# Editing an antibody Fv against a Peribacillus ORF6C domain-containing protein

Target, the ORF6C domain-containing protein from Peribacillus: MIQPTLLGTGEKRRIQIGVARRVFEIAEDKLEAAKLFEKLYRDIKIQFGVSTYKDLNSKDVQSVLLLIENWSP

Starting Fv, with each chain numbered sequentially: VH: QVQLVQSGAEVKKPGSSVKVSCKASGGTFTNYYIHWVRQAPGQGLEWIGRISMNNGKTNYNQKFKGRATITADKSTSTAYMELSSLRSEDTAVYYCAREDRDYGFGLDYWGQGTLVTVSS VL: QIQLTQSPSSLSASVGDRVTITCSASSSVFFLYWYQQKPGKAPKAWIYYTDELYSGVPSRFSGSGSGTDYTLTISSLQPEDFATYYCQQFYFGRTTFGGGTKVEIK

A model of the two together, with the target as the first chain:
């Protein structure tokens, strides 16, 4: 049985900042930004099979950051 | 190591324009922005705007919309800031600074500054 | 846009003193950043993500805060720490800076 490696505080912060950087790169106003935040987090959860990004495996952080950098709505 | 090198000091007359350059070199550059920040003599830091060195998208401080234009040449890793309709209160040191993915919205490296003096 | 108010605008302190600088935001911010600037020089990145030190920053510096209220603390002031400190935030495509806090020798 492989134990999942929980995200550290720094890894959670990297994901949060990555999401914000990508959303603010695309969005033209606050309402669009709010919708894009919801969609990007949803796409991450779907791609990695988790119910919250805080449950991501630490081994996947680099893959998550790459998904974020290439993400389009 | 990362280095940001800016163009030299400028003396300008009111009503004219100035264009300052910022060349990034060294280090690893992944999905980064160049910001422009100015500092009038004896004053604090004032953000002008930023440009993505990946896709050219810009964001501006509302105060400078219509007067500031930020551009980039990705092939030379150089950003430019042009400020038009200059007035004496635009006298300042103009800095470029890097925002890189690893530090989020933090400005981890700064250029040496470019003094722009506006006088009649 | 979000306003950052730094307090105090200046302070005088002695080597060895504990110094605390505050940065208050007009509304909640994502993360807060700190910069050190010495006269005639560009600012230097000092603290990121509210409480993480950039490489080379002495461990006597610390950051804390959340929501609207943030602090930079120097546990034992050294001669090289006399400088102006700026806070910075980013929100929706815009960066703003605090007005600065000048730390001077008493």
């Amino acid at each position: 049985m492989i134990q999942p490696t929980l995200l550290g505080t720094g890894e959670k912060r990297r994901i949060q900042i990555g999401v914000a950087r990508r959303v603010f790169e695309i969005a033209e106003d606050k309402l669009e930004a709010a919708k894009l935040f919801e969609k990007l987090y949803r796409d991450i959860k779907i791609q990695f099979g988790v119910s919250t990004y805080k449950d991501l495996n630490s081994k996947d952080v680099q893959s998550v950051l790459l998904l974020i950098e290439n993400w389009s709505p | 190591q990362v280095q940001l090198v800016q163009s030299g000091a400028e003396v300008k007359k009111p009503g004219s324009s100035v264009k300052v350059s910022c060349k990034a070199s060294g280090g690893t550059f992944t999905n980064y922005y160049i910001h422009w920040v100015r500092q009038a003599p004896g004053q604090g830091l004032e953000w002008i705007g930023r440009i993505s060195m990946n896709n050219g998208k810009t964001n501006y401080n509302q105060k400078f919309k219509g007067r500031a234009t930020i551009t980039a040449d990705k092939s030379t890793s150089t950003a430019y800031m042009e400020l038009s309709s200059l007035r004496s209160e635009d006298t300042a040191v103009y800095y470029c600074a890097r925002e890189d993915r690893d530090y989020g919205f933090g400005l981890d490296y700064w250029g040496q500054g470019t003094l722009v003096t506006v006088s009649s | 846009q979000i306003q950052l108010t730094q307090s105090p605008s200046s302070l005088s302190a002695s080597v060895g003193d504990r110094v605390t600088i505050t940065c208050s935001a007009s509304s909640s911010v994502f993360f807060l950043y700190w910069y050190q600037q010495k006269p005639g020089k560009a600012p230097k990145a000092w603290i990121y993500y509210t409480d993480e030190l950039y490489s080379g920053v002495p461990s006597r510096f610390s950051g804390s805060g959340s929501g609207t209220d943030y602090t930079l603390t120097i546990s034992s002031l050294q001669p090289e720490d006399f400088a102006t400190y700026y806070c910075q935030q980013f929100y929706f495509g815009r960066t703003t800076f605090g007005g600065g806090t000048k730390v001077e020798i008493k």

All structures and binding outcomes here are computed predictions, not measurements.

## The CDR3 loops and their neighbors

Candidate 1 combines heavy-chain N31F/D102I with light-chain G93K. Heavy-chain Asn31 makes a backbone hydrogen bond to target Arg21, while the other two residues graze target Arg14 and Phe24, respectively. Is predicted binding increased, decreased or unchanged?

Result: Increased, making this the running best. The pose shifts, with heavy-chain Phe31 against target Glu69 and heavy-chain Ile102 against target Leu65. Light-chain Lys93 gains a backbone hydrogen bond with target Phe24, packing with Glu25 and Ile26, and a salt bridge to Glu28. Any of the edits could be responsible.

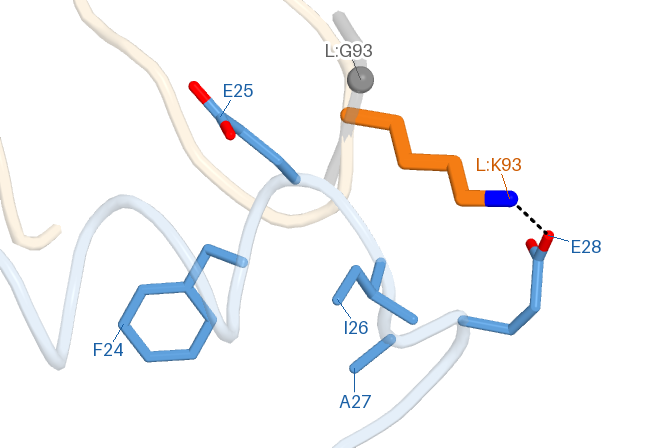
Light-chain G93K near target Phe24 to Glu28, with the old binder laid onto the new pose (old side chain gray, new orange, target residues blue). Dashes in these pictures mark polar contacts in a single prediction; the text goes by what most predictions agree on, which may be fewer bonds.

Candidate 2 makes heavy-chain G104A and light-chain F90M/Y91M. The glycine has no lasting contact; both aromatic residues touch target Phe24, and light-chain Phe90 also meets target Arg21 and Glu25. True or false: is weaker binding predicted?

Result: False; predicted binding is roughly equal, and the running best stands. Heavy-chain Ala104 reaches target Arg21, light-chain Met91 keeps target Phe24, and light-chain Met90 disengages. Gains and losses may cancel.

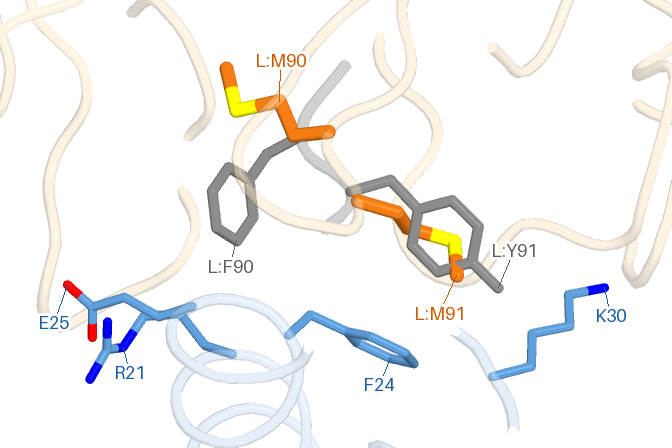
Light-chain F90M/Y91M near target Arg21, Phe24 and Glu25.

Candidate 3, light-chain Y33I, replaces a CDR-L1 tyrosine that only brushes target Arg21. Is it expected to enhance or reduce affinity?

Result: Expected to reduce it. The isoleucine makes no stable contact, and light-chain Phe90 and Tyr91 lose target Phe24, despite gains elsewhere. The tyrosine may help position CDR-L3.

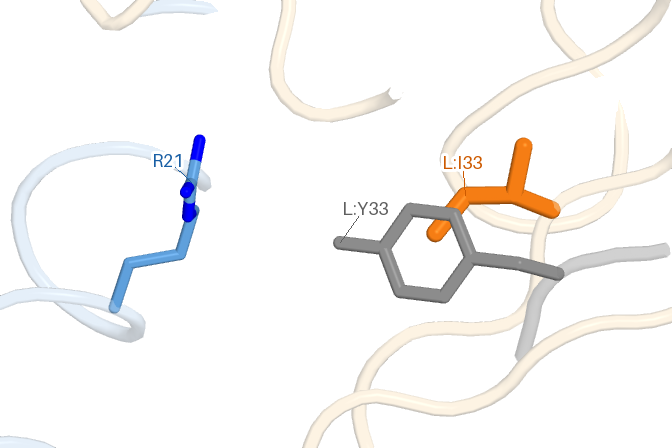
Light-chain Y33I beside target Arg21.

Candidate 4, light-chain Y91V, changes a CDR-L3 residue resting on target Phe24. Does predicted binding rise, fall or hold?

Result: It falls, and no reliable complex is modelled. Valine may be too short to reach target Phe24, which both tyrosine and methionine can touch.

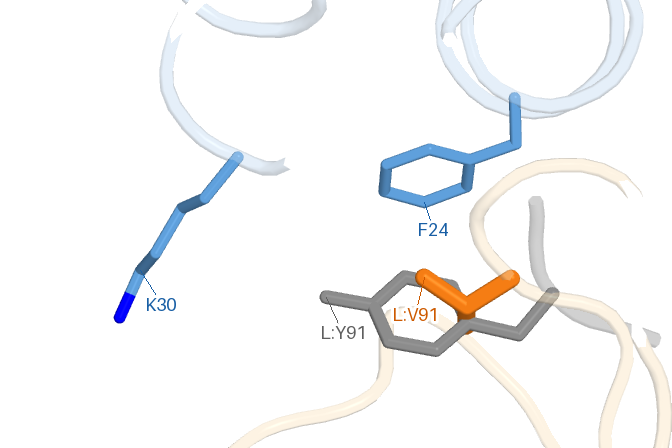
Light-chain Y91V near target Phe24 and Lys30.

Candidate 5 joins heavy-chain I102D to light-chain F30D/K93G. The isoleucine touches target Leu65, the phenylalanine touches target Phe24, and the lysine engages target Phe24 to Ile26 and Glu28. True or false: is it predicted to bind less tightly than the running best?

Result: True, weaker binding is predicted, with no dependable pose. Removing hydrophobic side chains and a salt bridge could explain this, but their shares are unknown.

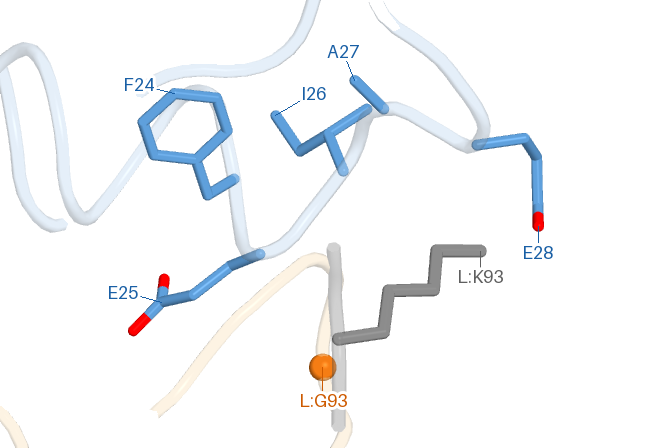
Light-chain K93G near target Phe24 to Glu28, with the variant laid onto the earlier pose.

Candidate 6 makes heavy-chain F31N/D100Y and light-chain F92L. Heavy-chain Phe31 touches target Glu69, and heavy-chain Asp100 has no consistent target partner. Light-chain Phe92 covers target Phe24, the Ala27 to Lys30 stretch and Ala33. Are the edits expected to enhance or reduce affinity?

Result: Expected to enhance it, and all three carry forward. Light-chain Leu92 keeps target Phe24, Ala27 and Asp29. Heavy-chain Asn31 only skims target Glu69, and heavy-chain Tyr100 makes no lasting contact. The contacts do not explain the gain.

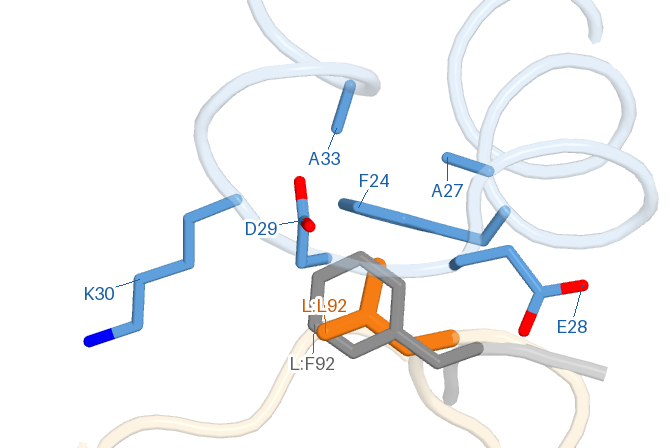
Light-chain F92L near target Phe24, Ala27 to Lys30, and Ala33.

Candidate 7 makes heavy-chain I102D alone, in CDR-H3, where the isoleucine now lies against target Glu69. Is predicted binding increased, decreased or unchanged?

Result: Greatly decreased, and the pose is uncertain. A likely reason is that aspartate removes hydrophobic packing and brings a negative charge toward a glutamate.

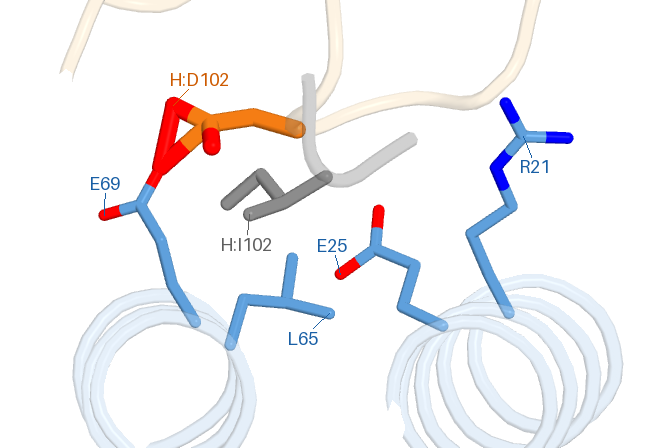
Heavy-chain I102D near target Arg21, Leu65 and Glu69.

Candidate 8, light-chain L92D, replaces the leucine touching target Phe24, Ala27 and Asp29. True or false: is looser binding expected?

Result: True, much looser binding is expected, and no trustworthy pose emerges. Aspartate is close to leucine in size, so charge is the probable problem: this patch pairs nonpolar surface with the acidic target residues Glu28 and Asp29.

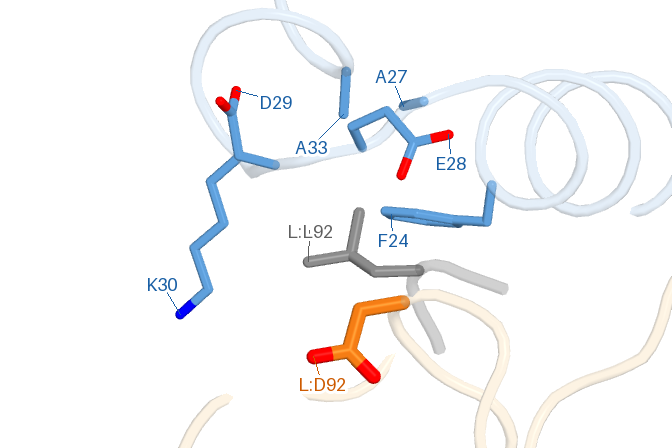
Light-chain L92D near target Phe24, Ala27, Glu28 and Asp29.

## Around target Arg21 and Arg13

Candidate 9, light-chain F90E, replaces a CDR-L3 ring lying against target Arg21, Phe24 and Glu25. Is it expected to be affinity-enhancing or affinity-reducing?

Result: Expected to be strongly enhancing, and it becomes the running best. Light-chain Glu90 forms a salt bridge with target Arg21. Heavy-chain Arg101 and Ile102 gain packing with target Glu25 and Arg21, respectively. Light-chain Lys93 loses its backbone hydrogen bond and some packing, and heavy-chain Arg50 comes near the similarly charged target Arg21. The new charge pair plausibly outweighs these costs, offering something neither phenylalanine nor methionine can.

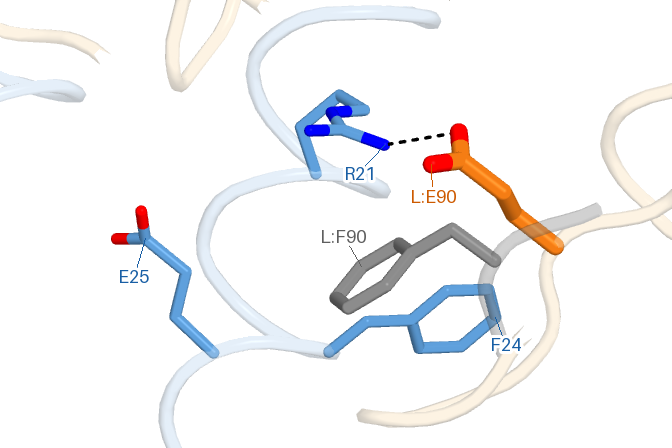
Light-chain F90E near target Arg21, Phe24 and Glu25.

Candidate 10 is light-chain Y49W/E90Q/K93M. The tyrosine contacts target Arg13 and Ile17, the glutamate pairs with target Arg21, and the lysine touches target Ile26 and pairs with Glu28. Does predicted binding increase, decrease or stay unchanged?

Result: It decreases. Tryptophan preserves the tyrosine's contacts, glutamine hydrogen-bonds to target Arg21, and methionine touches target Ile26 and Ala27. The lost salt bridges are the likely cost, though neither is tested alone.

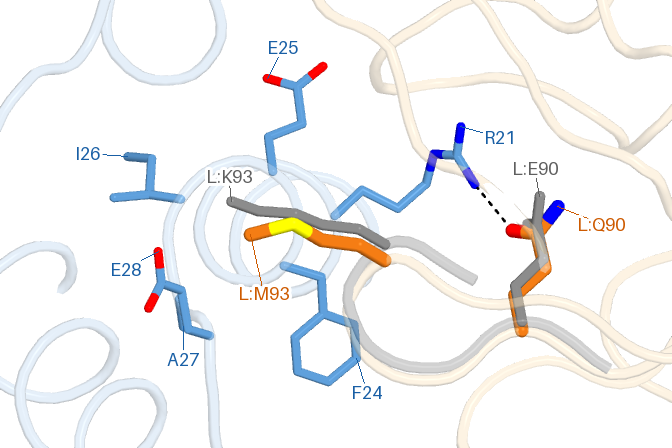
Light-chain E90Q/K93M near target Arg21, Ile26, Ala27 and Glu28.

Candidate 11 is light-chain E52N/L92F/K93G. The CDR-L2 glutamate pairs with target Arg13, while the leucine and lysine hold target Phe24 and Ile26 to Asp29 between them. True or false: is it predicted to bind less tightly?

Result: True, it is predicted to bind less tightly. Phenylalanine covers more of the target, but asparagine and glycine scarcely reach it. Broader packing apparently does not repay the missing salt bridges to target Arg13 and Glu28.

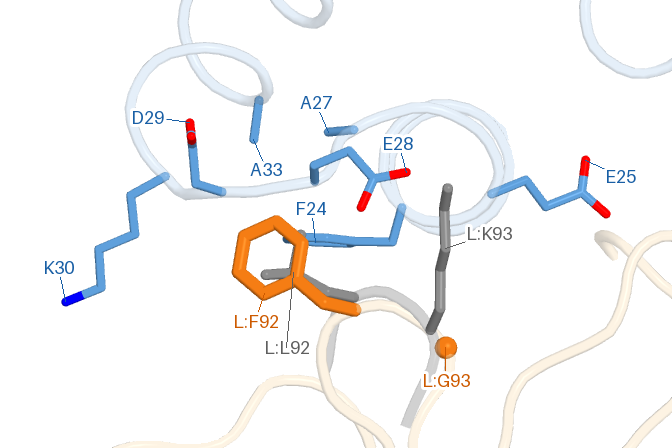
Light-chain L92F/K93G near target Phe24, Glu28, Lys30 and Ala33.

Candidate 12 applies heavy-chain I102D to the present running best, whose isoleucine touches target Arg21 and Glu69. Is it expected to enhance or reduce affinity?

Result: Expected to reduce it sharply. The aspartate sits close to target Glu69, supporting the inference that the two acids repel.

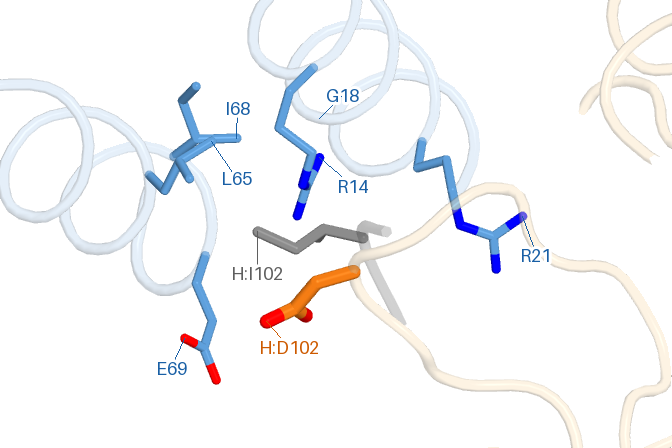
Heavy-chain I102D near target Arg21, Ile68 and Glu69.

Candidate 13, heavy-chain I102W, replaces that same isoleucine against target Arg21 and Glu69. Is predicted binding increased, decreased or unchanged?

Result: Decreased. Tryptophan keeps target Glu69 but loses Arg21. Heavy-chain Asn31 loses its hydrogen bond to target Glu69, and heavy-chain Tyr33 and Arg101 lose packing with target Glu25. The bulky ring probably disturbs its neighbors, suggesting that size matters alongside hydrophobicity.

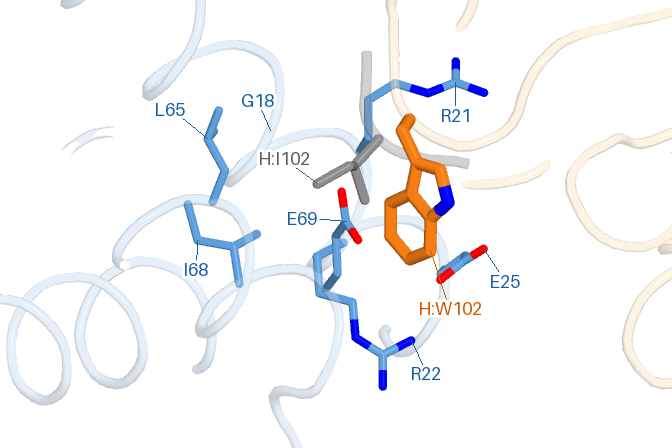
Heavy-chain I102W near target Arg21, Glu25 and Glu69.

Candidate 14, light-chain F31E, changes a CDR-L1 ring spanning target Ile17, Ala20, Arg21 and Phe24. True or false: is weaker binding predicted?

Result: True, predicted binding weakens. The glutamate forms a salt bridge with target Arg21 and keeps Ile17, but gives up Ala20 and Phe24. That arginine already pairs with heavy-chain Glu99 and light-chain Glu90, so another acid may add less than the ring provides.

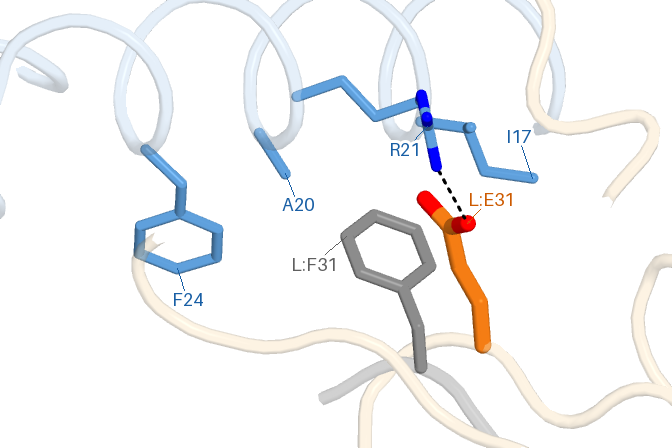
Light-chain F31E near target Ile17, Ala20, Arg21 and Phe24.

Candidate 15 is light-chain E52D/L92F/K93G. The old residues engage target Arg13, Phe24 and Ile26 to Asp29. Are the edits expected to be affinity-enhancing or affinity-reducing?

Result: Expected to be reducing. Aspartate keeps the salt bridge to target Arg13, though not the packing. Phenylalanine again spreads further, and glycine forfeits the bridge to target Glu28. The CDR-L3 edits shared with candidate 11 are plausible causes, but neither is isolated.

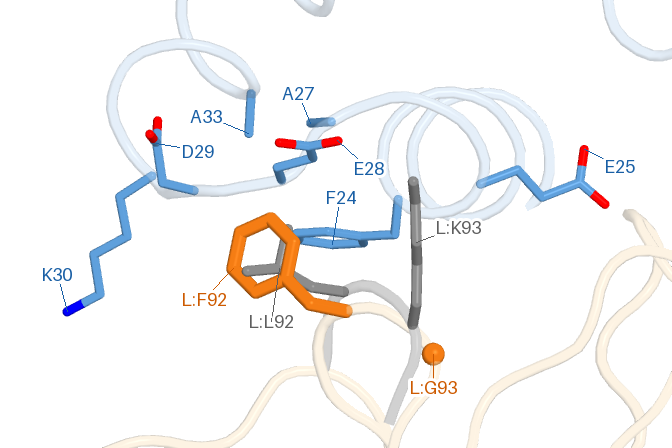
Light-chain L92F/K93G near target Phe24 and Ala27 to Lys30.

## Target Glu25 and the rest of its helix

Candidate 16 combines heavy-chain Y33R with light-chain E90R/Y91S. In order, the old residues hydrogen-bond to target Glu25, pair with target Arg21 and touch target Phe24. Does predicted binding rise, fall or hold?

Result: It falls steeply, leaving no reliable pose to inspect. Arginine at light-chain position 90 probably repels target Arg21, and removing the tyrosines may add to the loss.

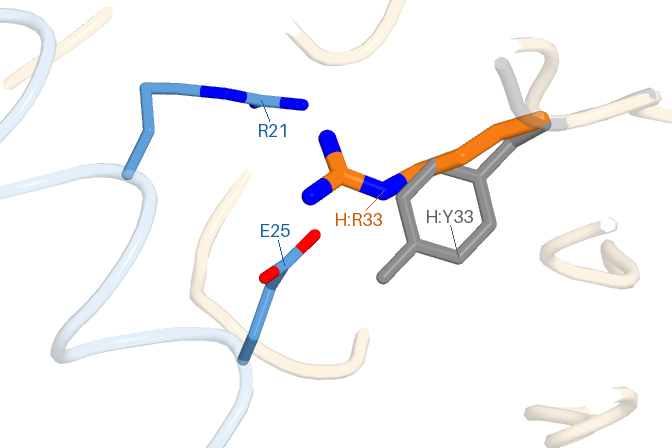
Heavy-chain Y33R near target Arg21 and Glu25, with the variant laid onto the earlier pose.

Candidate 17 combines heavy-chain R101Y with light-chain F30L/D51W. The arginine pairs with target Glu25 and hydrogen-bonds to target Arg21 and Glu69. The phenylalanine touches target Ala20 and Phe24, and the aspartate pairs with target Arg13. True or false: is looser binding expected?

Result: True, far looser binding is expected. Tyrosine keeps the hydrogen bonds but not the salt bridge, leucine retains only target Phe24, and tryptophan hardly meets target Arg13. Losing charge pairs at both ends of the helix may explain the large drop.

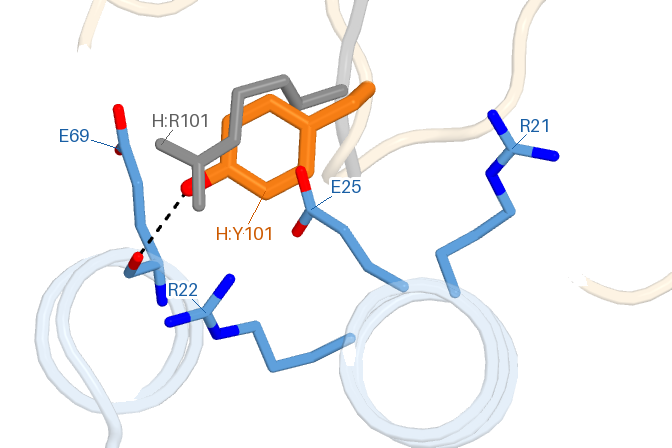
Heavy-chain R101Y near target Arg21, Arg22, Glu25 and Glu69.

## The whole interface

The overall best is candidate 9, predicted to bind far better than the start. It carries heavy-chain D100Y/D102I and light-chain F90E/F92L/G93K.

Final sequence: VH: QVQLVQSGAEVKKPGSSVKVSCKASGGTFTNYYIHWVRQAPGQGLEWIGRISMNNGKTNYNQKFKGRATITADKSTSTAYMELSSLRSEDTAVYYCAREYRIYGFGLDYWGQGTLVTVSS VL: QIQLTQSPSSLSASVGDRVTITCSASSSVFFLYWYQQKPGKAPKAWIYYTDELYSGVPSRFSGSGSGTDYTLTISSLQPEDFATYYCQQEYLKRTTFGGGTKVEIK

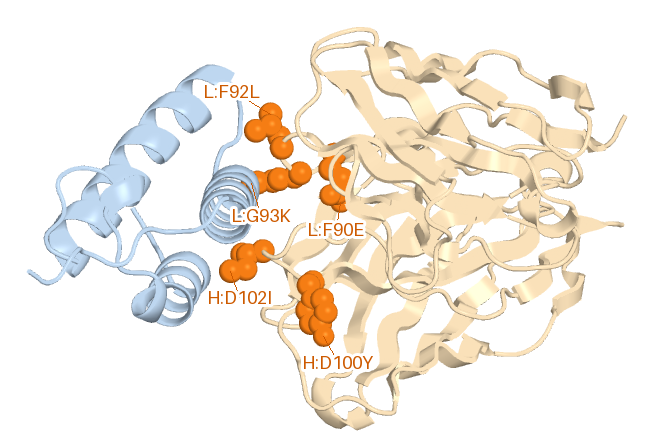
The final complex, with the target pale blue, the binder pale orange and side chains that differ from the start as orange spheres.

The predictions favor matched charges around a hydrophobic patch. Single edits give the clearest support: glutamate at light-chain 90 for target Arg21, isoleucine at heavy-chain 102 against target Arg21 and Glu69, and phenylalanine at light-chain 31 across the helix. They also favor keeping light-chain Tyr33, a side chain at light-chain 91 long enough to reach target Phe24, and a nonpolar residue such as leucine at light-chain 92.

Less certainly, combined edits favor keeping the salt bridges from light-chain Lys93 to target Glu28, heavy-chain Arg101 to target Glu25, and light-chain Asp51 and Glu52 to target Arg13.

The predictions disfavor aspartate at heavy-chain 102 or light-chain 92, tryptophan at heavy-chain 102, glutamate at light-chain 31 and, probably, a positive charge at light-chain 90.